Engineer: The target is the biopolymer transporter ExbD from Burkholderiales, possibly a single domain of it: MAQGVKVDLPQAKALNEDKPPIAVSFARDGKAYVGKTAVDATQLLPAIEREASGDRTRRVEIRGDKALAYGRVIEAMGEISAAGYGRIALVSEPPGGQ

The starting antibody Fv, with heavy chain (HC) and light chain (LC) each numbered sequentially: VH: EVQLVESGGGLVQPGRSLRLSCTTSGFTFSVKFISWFRQAPGKGLEWVGFILFEAVDATAEYAAFVKGRFTISRDDSRSIAYLQMTSLKPEDTAVYYCSRLDLKYEGKEYWGQGTLVTVSS VL: DILMTQTPLSLSVTPGQPASISCKSSQSLLDSMGYTVLYWYLQKPGQSPQLLIYEASNRASGVPERFSGSGSGTDFTLKIRRVEAEDVGVYYCMQATLASHTFGQGTKVEIK

The two are predicted to dock like this:
Amino acid sequence: MAQGVKVDLPQAKALNEDKPPIAVSFARDGKAYVGKTAVDATQLLPAIEREASGDRTRRVEIRGDKALAYGRVIEAMGEISAAGYGRIALVSEPPGGQ
Amino acid sequence: EVQLVESGGGLVQPGRSLRLSCTTSGFTFSVKFISWFRQAPGKGLEWVGFILFEAVDATAEYAAFVKGRFTISRDDSRSIAYLQMTSLKPEDTAVYYCSRLDLKYEGKEYWGQGTLVTVSS
Amino acid sequence: DILMTQTPLSLSVTPGQPASISCKSSQSLLDSMGYTVLYWYLQKPGQSPQLLIYEASNRASGVPERFSGSGSGTDFTLKIRRVEAEDVGVYYCMQATLASHTFGQGTKVEIK
Repeated sequence: MAQGVKVDLPQAKALNEDKPPIAVSFARDGKAYVGKTAVDATQLLPAIEREASGDRTRRVEIRGDKALAYGRVIEAMGEISAAGYGRIALVSEPPGGQ
Repeated sequence: EVQLVESGGGLVQPGRSLRLSCTTSGFTFSVKFISWFRQAPGKGLEWVGFILFEAVDATAEYAAFVKGRFTISRDDSRSIAYLQMTSLKPEDTAVYYCSRLDLKYEGKEYWGQGTLVTVSS
Repeated sequence: DILMTQTPLSLSVTPGQPASISCKSSQSLLDSMGYTVLYWYLQKPGQSPQLLIYEASNRASGVPERFSGSGSGTDFTLKIRRVEAEDVGVYYCMQATLASHTFGQGTKVEIK
């Protein structure tokens, strides 16, 4: 299990709901997005950090299809992981997906 | 210095299993993916698969011709990647390489020297 | 899978002369991020492969300036401006997506 933190039982009900994941999209228009914000490579991690507001237990979802350049996507995931985000998912769609 | 060293190759009978190791040093293994390639004697290069890191549940992808027979895994505490091969066939005879790509640092790719697997009765 | 076709499969070059290797893919290698997922490798005799060119046109670290890559879409070229004796070996193009990696057949370059 990634870096998730569980609290004791008196607070379990309030903490059973994860916040929505921080979405990172590699869109067909050639831009990367954190949520709805377009970012370049130098702004990717800063934008994730802003969305996380210091909570590195947040799940990061990377969205795109498997036709993406594996080196660039994996390099981005490595940078995010090195910054302390231990819950990263690659949500891929069929090549040519919408 | 970045190093990758493959080991565990040898002669094995068809239908048997063999595990290869990719021992690494000189970089932060836990945030790098590892790829496996092979080259049959006198033939061209083929991609076998890759494994991502623990933060992405160590997800692996495989070439179609090995899917269901080969499994890639990793041990981050020892900085070792593994290629578990089962149901080996004569056409799996090859030198097996592990490699690591790093586009962030001027497009470097690091390869081991390879380990020979011979599948023969 | 994306098919990668190299021509020629064998090339004999006089030292100091240029060499050119073609690689054609069965579909466009331009991804949705604007990168071309095309790589060139050299495997010298008895050695592991080494990366020469990444993303169609960028020289990998330590690769001499006499090597250059070009092309887009489905048609790619590796050029060696002046072939040296150390350049002998087999050259491969490869496409690399998250779905798969596919090599061309290889081009053997020899000095005559």

Analyst: All structures and binding outcomes here are computer predictions, not measurements.

Engineer: What comes of HC lysine 32 to tyrosine, LC tyrosine 35 to arginine and LC alanine 99 to glutamine?

Analyst: Predicted binding is reduced, and the starting design remains the reference. LC Tyr35 originally rests against target Arg72, LC Ala99 makes a backbone hydrogen bond with target Lys66, and HC Lys32 has no stable contact. The variant's placement is too uncertain to show which mutation matters.

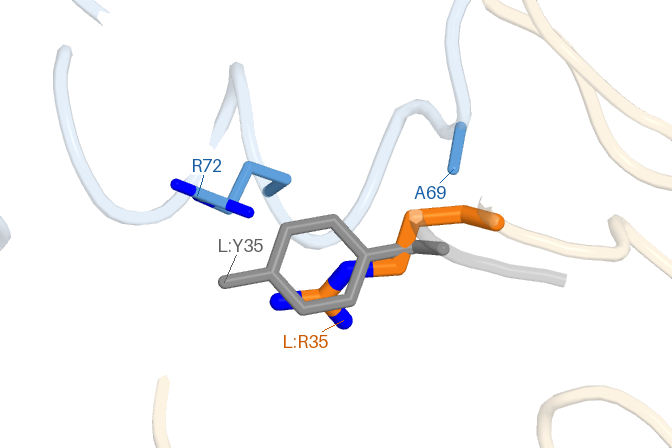
LC tyrosine 35 to arginine near target Ala69 and Arg72, with the old side chain gray, the new one orange and target residues blue. Dashes in these pictures mark polar contacts in a single prediction; some don't hold up in repeat predictions, and the text doesn't count them.

Engineer: And HC alanine 55 to glutamate, with LC methionine 33 and tyrosine 35 both to glutamine?

Analyst: It is far inferior by the score, with no reliable pose. In the reference, LC Met33 touches target Phe26, Leu68 and Val73, and HC Ala55 lies against Gly86 and Ile88. Polar replacements may suit these mostly nonpolar surfaces poorly.

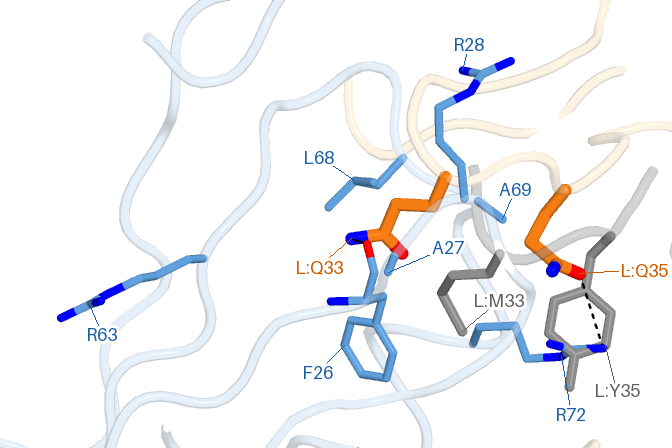
LC methionine 33 and tyrosine 35 to glutamine, near target Phe26, Leu68 and Arg72.

Engineer: What about LC serine 32 to phenylalanine, threonine 97 to tyrosine and leucine 98 to tryptophan?

Analyst: Predicted binding is reduced, and the complex cannot be placed with confidence. LC Leu98 normally nestles among target Tyr70, Val73 and Ile74 while its backbone bonds to Lys66 and Leu68. With LC Thr97 beside target Ala67 and LC Ser32 grazing the surface, the added rings may lack room.

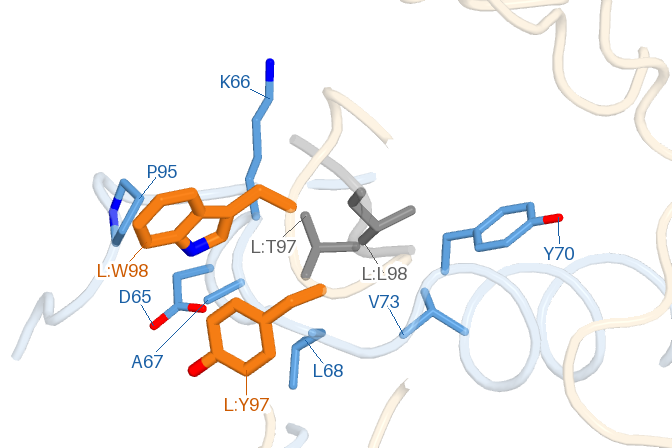
LC leucine 98 to tryptophan and threonine 97 to tyrosine, overlaid on the earlier pose near target Lys66, Ala67 and Tyr70.

Engineer: Next is HC phenylalanine 53 to methionine, HC tyrosine 105 to aspartate and LC alanine 99 to glycine.

Analyst: Predicted binding is essentially unchanged, so the reference stays. HC Met53 keeps target Met77 but gives up Ile74, Gly78 and Ser81 along the helix. LC Gly99 retains the bond to target Lys66, which needs only backbone atoms. HC 105 has no lasting contact either way.

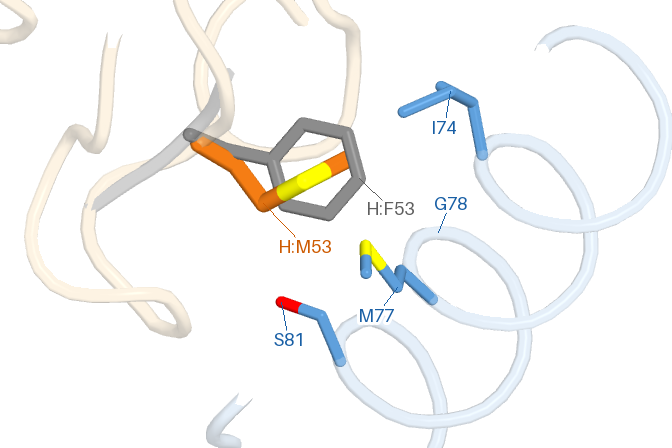
HC phenylalanine 53 to methionine beside target Ile74, Met77, Gly78 and Ser81.

Engineer: How about HC phenylalanine 33 to leucine, HC glutamate 54 to lysine and LC tyrosine 35 to arginine?

Analyst: Predicted binding is improved, and this becomes the reference. HC Leu33 covers target Tyr70 and Ile74 as the ring did, while HC 54 stays off the interface. LC Arg35 adds target Ala69 but puts its positive charge near Arg72. Some contacts elsewhere disappear, so the gain has no clear structural explanation.

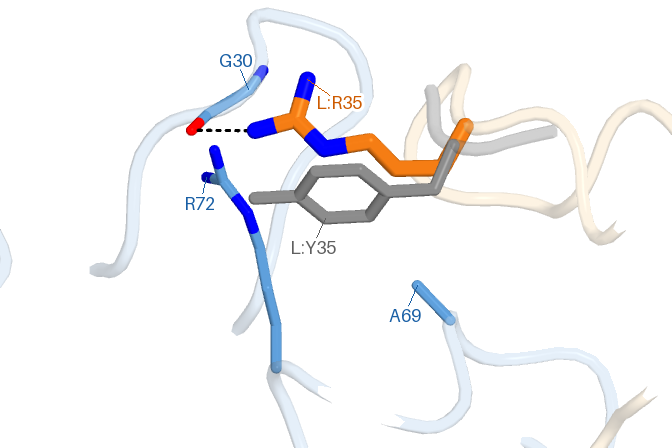
LC tyrosine 35 to arginine near target Ala69 and Arg72, with the old binder overlaid on the new pose.

Engineer: From there, HC leucine 103 to alanine, LC leucine 98 to alanine and LC alanine 99 to glycine?

Analyst: Predicted binding is sharply reduced, with no dependable pose. The reference has LC Leu98 against target Val73, Ile74 and Leu90, and the HC Leu103 backbone bonded to Glu75. Glycine at LC 99 seems tolerated in step 4, so losing leucine's nonpolar bulk is the likelier cause.

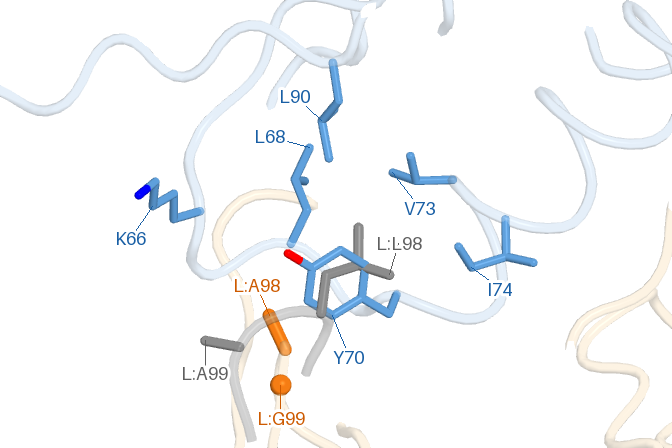
LC leucine 98 to alanine and alanine 99 to glycine, near target Lys66, Val73, Ile74 and Leu90.

Engineer: What happens with HC tyrosine 105 to lysine, HC glycine 107 to proline and LC valine 37 to alanine?

Analyst: This is superior by the score and takes over as the reference. Neither HC position shows a stable contact, and LC Ala37 still touches target Ala69. Backbone hydrogen bonds appear from LC Ala96 to target Tyr70 and from LC Leu98 to Leu68. The smaller alanine might let that loop settle closer, though no mutation is isolated.

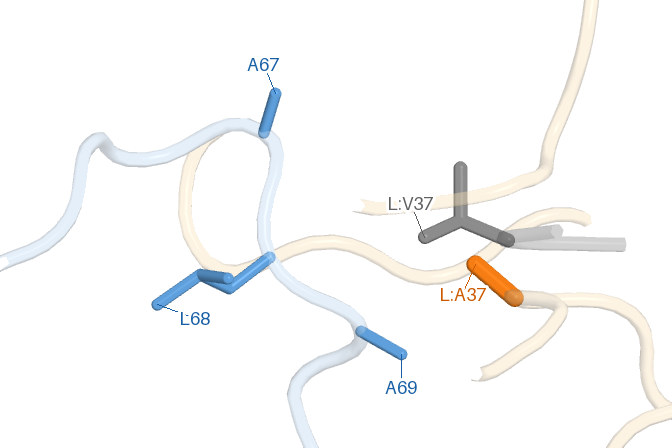
LC valine 37 to alanine beside target Ala67, Leu68 and Ala69.

Engineer: Then HC leucine 33 to phenylalanine, HC leucine 103 to glycine and LC aspartate 31 to tryptophan?

Analyst: Predicted binding is greatly reduced, leaving the pose unresolved. LC Asp31 normally hydrogen-bonds to the target Ala69 backbone, an acceptor role tryptophan's side chain cannot fill. Glycine removes the HC 103 side chain from target Gly71 and Glu75. HC Phe33 is less suspect, since it touches target Tyr70 and Ile74 in the starting design.

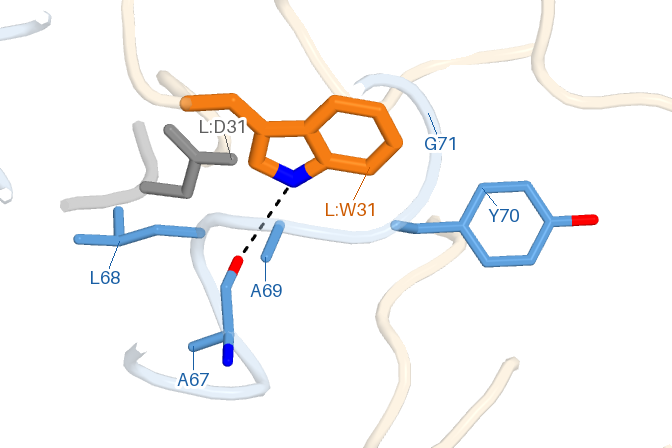
LC aspartate 31 to tryptophan near target Leu68, Ala69 and Tyr70.

Engineer: And HC phenylalanine 53 to asparagine, LC serine 32 to tryptophan and LC threonine 36 to isoleucine?

Analyst: The score rates it far inferior, and no convincing complex emerges. Polar asparagine may be a poor partner for target Met77, which HC Phe53 covers. Tryptophan could crowd the spot where LC Ser32 pairs with the target Arg28 backbone. LC Thr36 only brushes target Ala69.

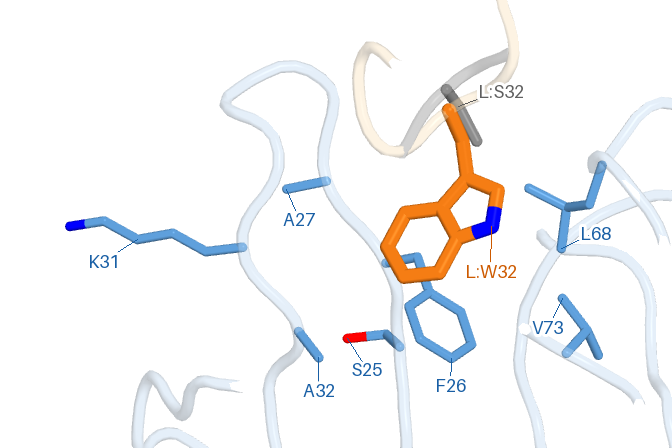
LC serine 32 to tryptophan, overlaid on the earlier pose near target Phe26, Ala27 and Leu68.

Engineer: What of HC phenylalanine 53 to proline, LC methionine 33 to aspartate and LC threonine 97 to serine?

Analyst: Predicted binding is much reduced, and the placement is unreliable. Aspartate would put a charge where LC Met33 meets nonpolar target Phe26 and Leu68. Proline may distort the HC loop over target Met77, and serine drops a methyl group beside target Ala67 and Leu68. Any of these could contribute.

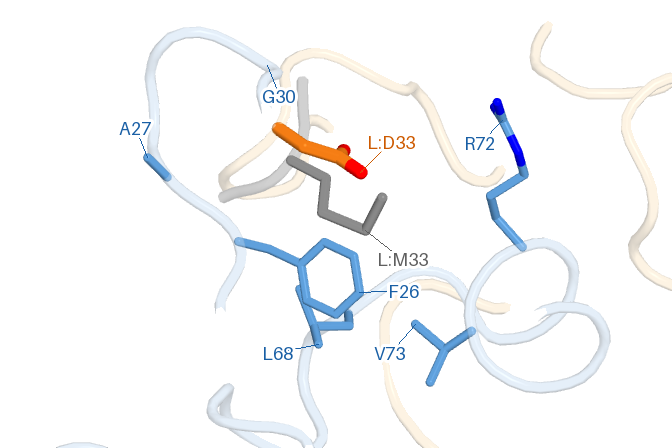
LC methionine 33 to aspartate, overlaid on the earlier pose near target Phe26, Leu68 and Val73.

Engineer: Now LC alanine 56 to aspartate, alanine 99 to glutamine and histidine 101 to leucine?

Analyst: Predicted binding is improved, giving a new reference. LC Gln99 keeps the backbone bond to target Lys66, LC Leu101 takes histidine's place against Tyr70, and LC 56 stays clear of the target. HC Phe50 and Leu103 also gain target Tyr70, while HC Val31 loses Ser81 and Ala82. A snugger nonpolar enclosure of the tyrosine may explain the gain.

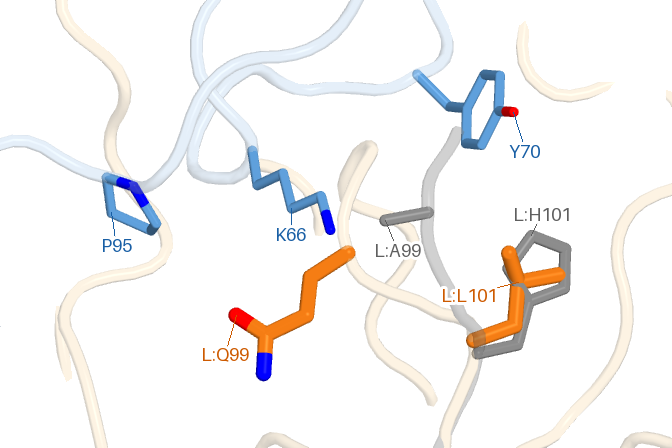
LC alanine 99 to glutamine and histidine 101 to leucine near target Lys66 and Tyr70, with the old binder overlaid on the new pose.

Engineer: How do HC valine 56 to isoleucine, LC serine 32 to threonine and LC arginine 35 to lysine fare?

Analyst: They are inferior by the score, although their main contacts survive. HC Ile56 still meets target Met77 and Ile88, and LC Thr32 still bonds to Ala27. LC Lys35 keeps the salt bridge to target Glu75 that arginine makes in this reference. HC Lys104 loses target Ile74, but other contacts form, leaving the decline unexplained.

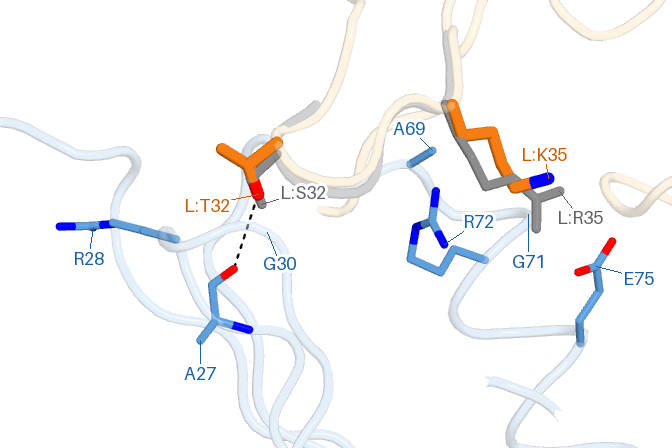
LC arginine 35 to lysine and serine 32 to threonine, near target Ala27, Arg28, Arg72 and Glu75.

Engineer: Consider HC alanine 55 to leucine, LC alanine 96 to valine and LC threonine 97 to leucine.

Analyst: Predicted binding is strongly reduced. HC Leu55 reaches target Met77 and Ile88, but the backbone bond to Ile88 is gone and HC Val56 loses both residues. The larger side chain seems to displace its neighbor and spoil the pairing with the target strand. LC Val96 keeps its bond to target Tyr70, while LC Leu97 loses Leu68.

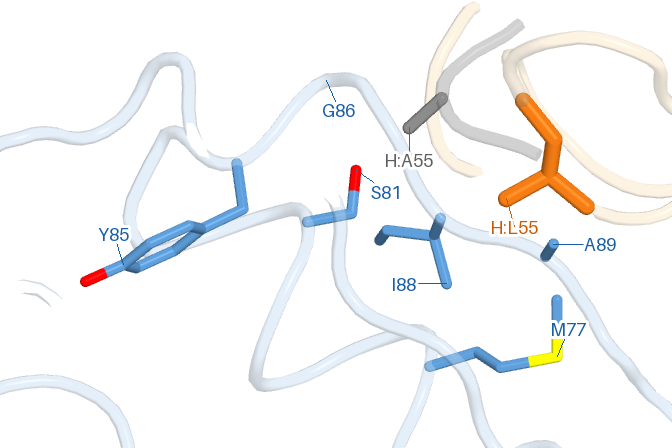
HC alanine 55 to leucine near target Met77, Gly86 and Ile88.

Engineer: What about HC leucine 33 to phenylalanine, LC arginine 35 to tyrosine and LC glutamine 99 to leucine?

Analyst: Predicted binding is reduced. HC Phe33 keeps target Ile74 and LC Leu99 keeps Lys66. Uncharged LC Tyr35 still touches target Arg72 but cannot form the Glu75 salt bridge, and the HC Lys105 backbone bond to Glu75 also goes. Losing hold of that glutamate plausibly outweighs relieving the repulsion from Arg72.

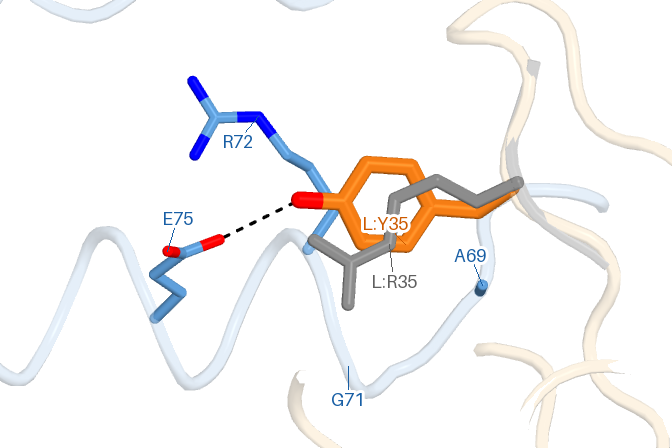
LC arginine 35 to tyrosine near target Arg72 and Glu75.

Engineer: And HC phenylalanine 53 to leucine, LC alanine 37 to leucine and LC threonine 97 to aspartate?

Analyst: By the score this is far inferior, and the binder shifts. HC Leu53 retains target Met77, LC Leu37 spreads from Ala69 onto Ala67, and LC Asp97 hardly reaches the loop where threonine touches Ala67 and Leu68. Added bulk and charge there may push the binder out of position.

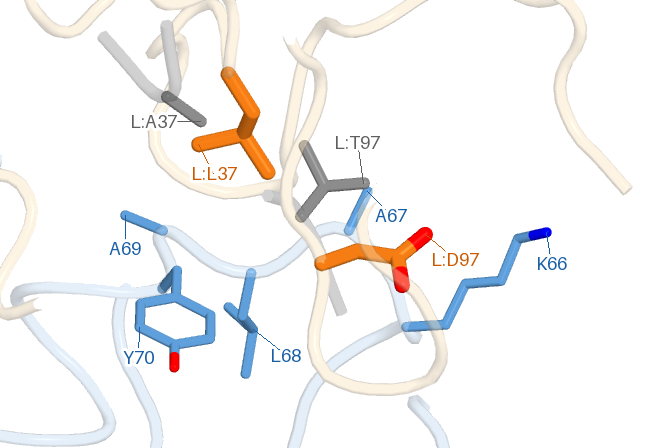
LC threonine 97 to aspartate and alanine 37 to leucine, along target Lys66 to Tyr70.

Engineer: Next, HC phenylalanine 53 to leucine, HC alanine 55 to tryptophan and LC threonine 97 to glutamine?

Analyst: Predicted binding is heavily reduced, with no trustworthy pose. Leucine at HC 53 can reach target Met77, as step 15 shows. Tryptophan may not fit where HC Ala55 lies against target Gly86, and glutamine may be too long beside Ala67 and Leu68.

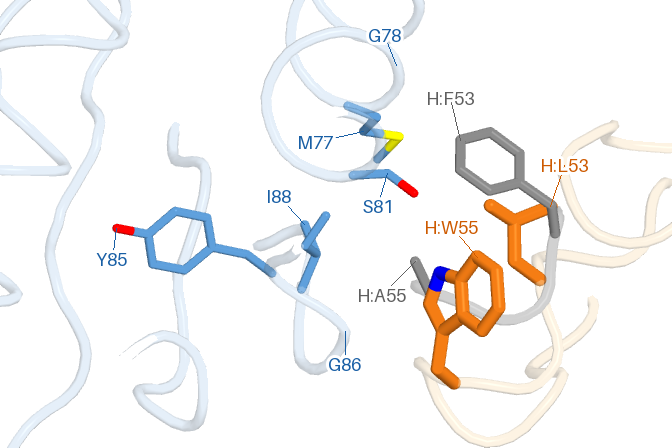
HC alanine 55 to tryptophan and phenylalanine 53 to leucine, overlaid on the earlier pose near target Met77, Gly86 and Ile88.

Engineer: What follows from HC lysine 104 to asparagine, LC aspartate 31 to valine and LC methionine 33 to leucine?

Analyst: The result is inferior by the score. Shorter HC Asn104 only skims target Ile74 and Glu75. LC Val31 loses target Leu68 and the Ala69 hydrogen bond, for which it has no side-chain oxygen. LC Leu33 stays against target Phe26, so the other two mutations look more costly.

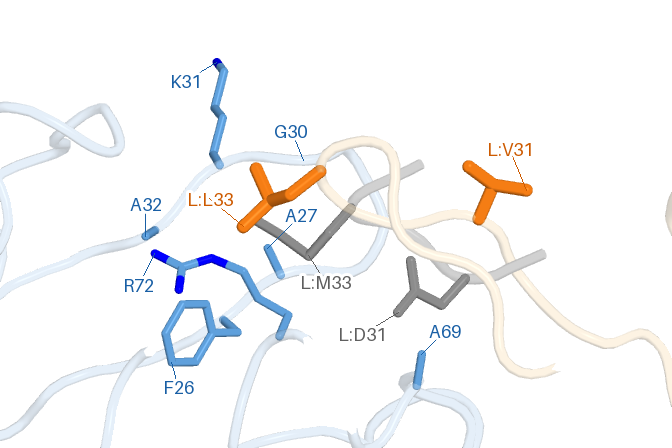
LC methionine 33 to leucine and aspartate 31 to valine, near target Phe26, Gly30 and Ala69.

Engineer: And HC leucine 103 to isoleucine, LC threonine 97 to serine and LC leucine 98 to threonine?

Analyst: Predicted binding is severely reduced, and the pose moves. LC Leu98 bonds to the target Lys66 and Leu68 backbones and reaches Tyr70, Val73, Leu90 and Ser92, whereas LC Thr98 and Ser97 merely graze Ala67. HC Ile103 leaves target Tyr70 for Gly71, Arg72 and Glu75. Threonine is probably too short and polar to replace the anchoring leucine.

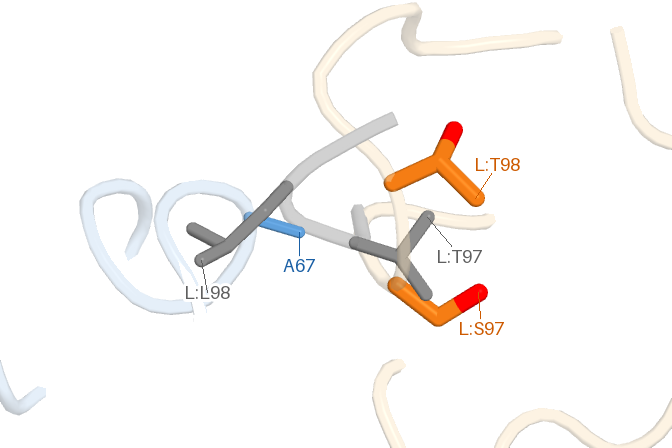
LC leucine 98 to threonine and threonine 97 to serine near target Ala67, with the old binder overlaid on the new pose.

Engineer: Which design is best overall?

Analyst: The reference from step 11, which also carries the mutations of steps 5 and 7. It is far superior to the start by the score, with a confidently modelled interface.

Its sequence is: VH: EVQLVESGGGLVQPGRSLRLSCTTSGFTFSVKLISWFRQAPGKGLEWVGFILFKAVDATAEYAAFVKGRFTISRDDSRSIAYLQMTSLKPEDTAVYYCSRLDLKKEPKEYWGQGTLVTVSS VL: DILMTQTPLSLSVTPGQPASISCKSSQSLLDSMGRTALYWYLQKPGQSPQLLIYEDSNRASGVPERFSGSGSGTDFTLKIRRVEAEDVGVYYCMQATLQSLTFGQGTKVEIK

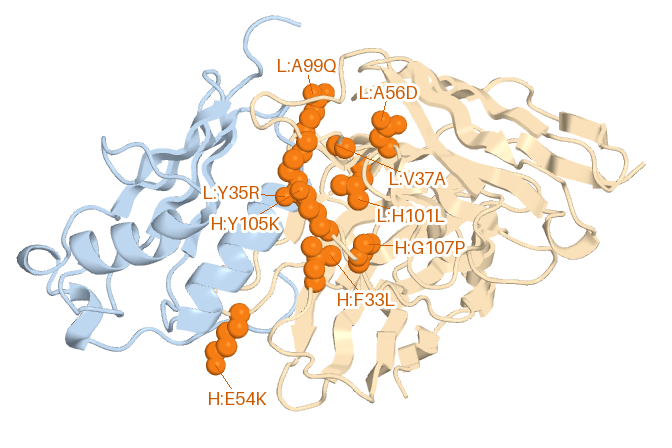
The whole final complex, with the target pale blue, the binder pale orange and side chains that differ from the start as orange spheres.

Engineer: What does this target want from a binder?

Analyst: The predictions favor close backbone pairing with the target's Lys66 to Tyr70 stretch, through LC Ala96, Leu98 and Gln99, with LC Asp31 bonding to Ala69. They favor leucine at LC 98 as a nonpolar anchor, leucines at LC 101 and HC 103 around target Tyr70, threonine at LC 97 and a small residue at LC 37.

On the flanks, they favor nonpolar side chains at LC 33 for target Phe26, HC 33 for Ile74, and HC 53 and 56 for Met77. HC 55 is best left small where its backbone pairs with target Ile88, and LC Arg35 and HC Lys104 suit Glu75.

They disfavor bulk at HC 55 and LC 32, polar groups at LC 33, and shrinking or enlarging LC Leu98. Since every step combines mutations, each of these preferences is an inference.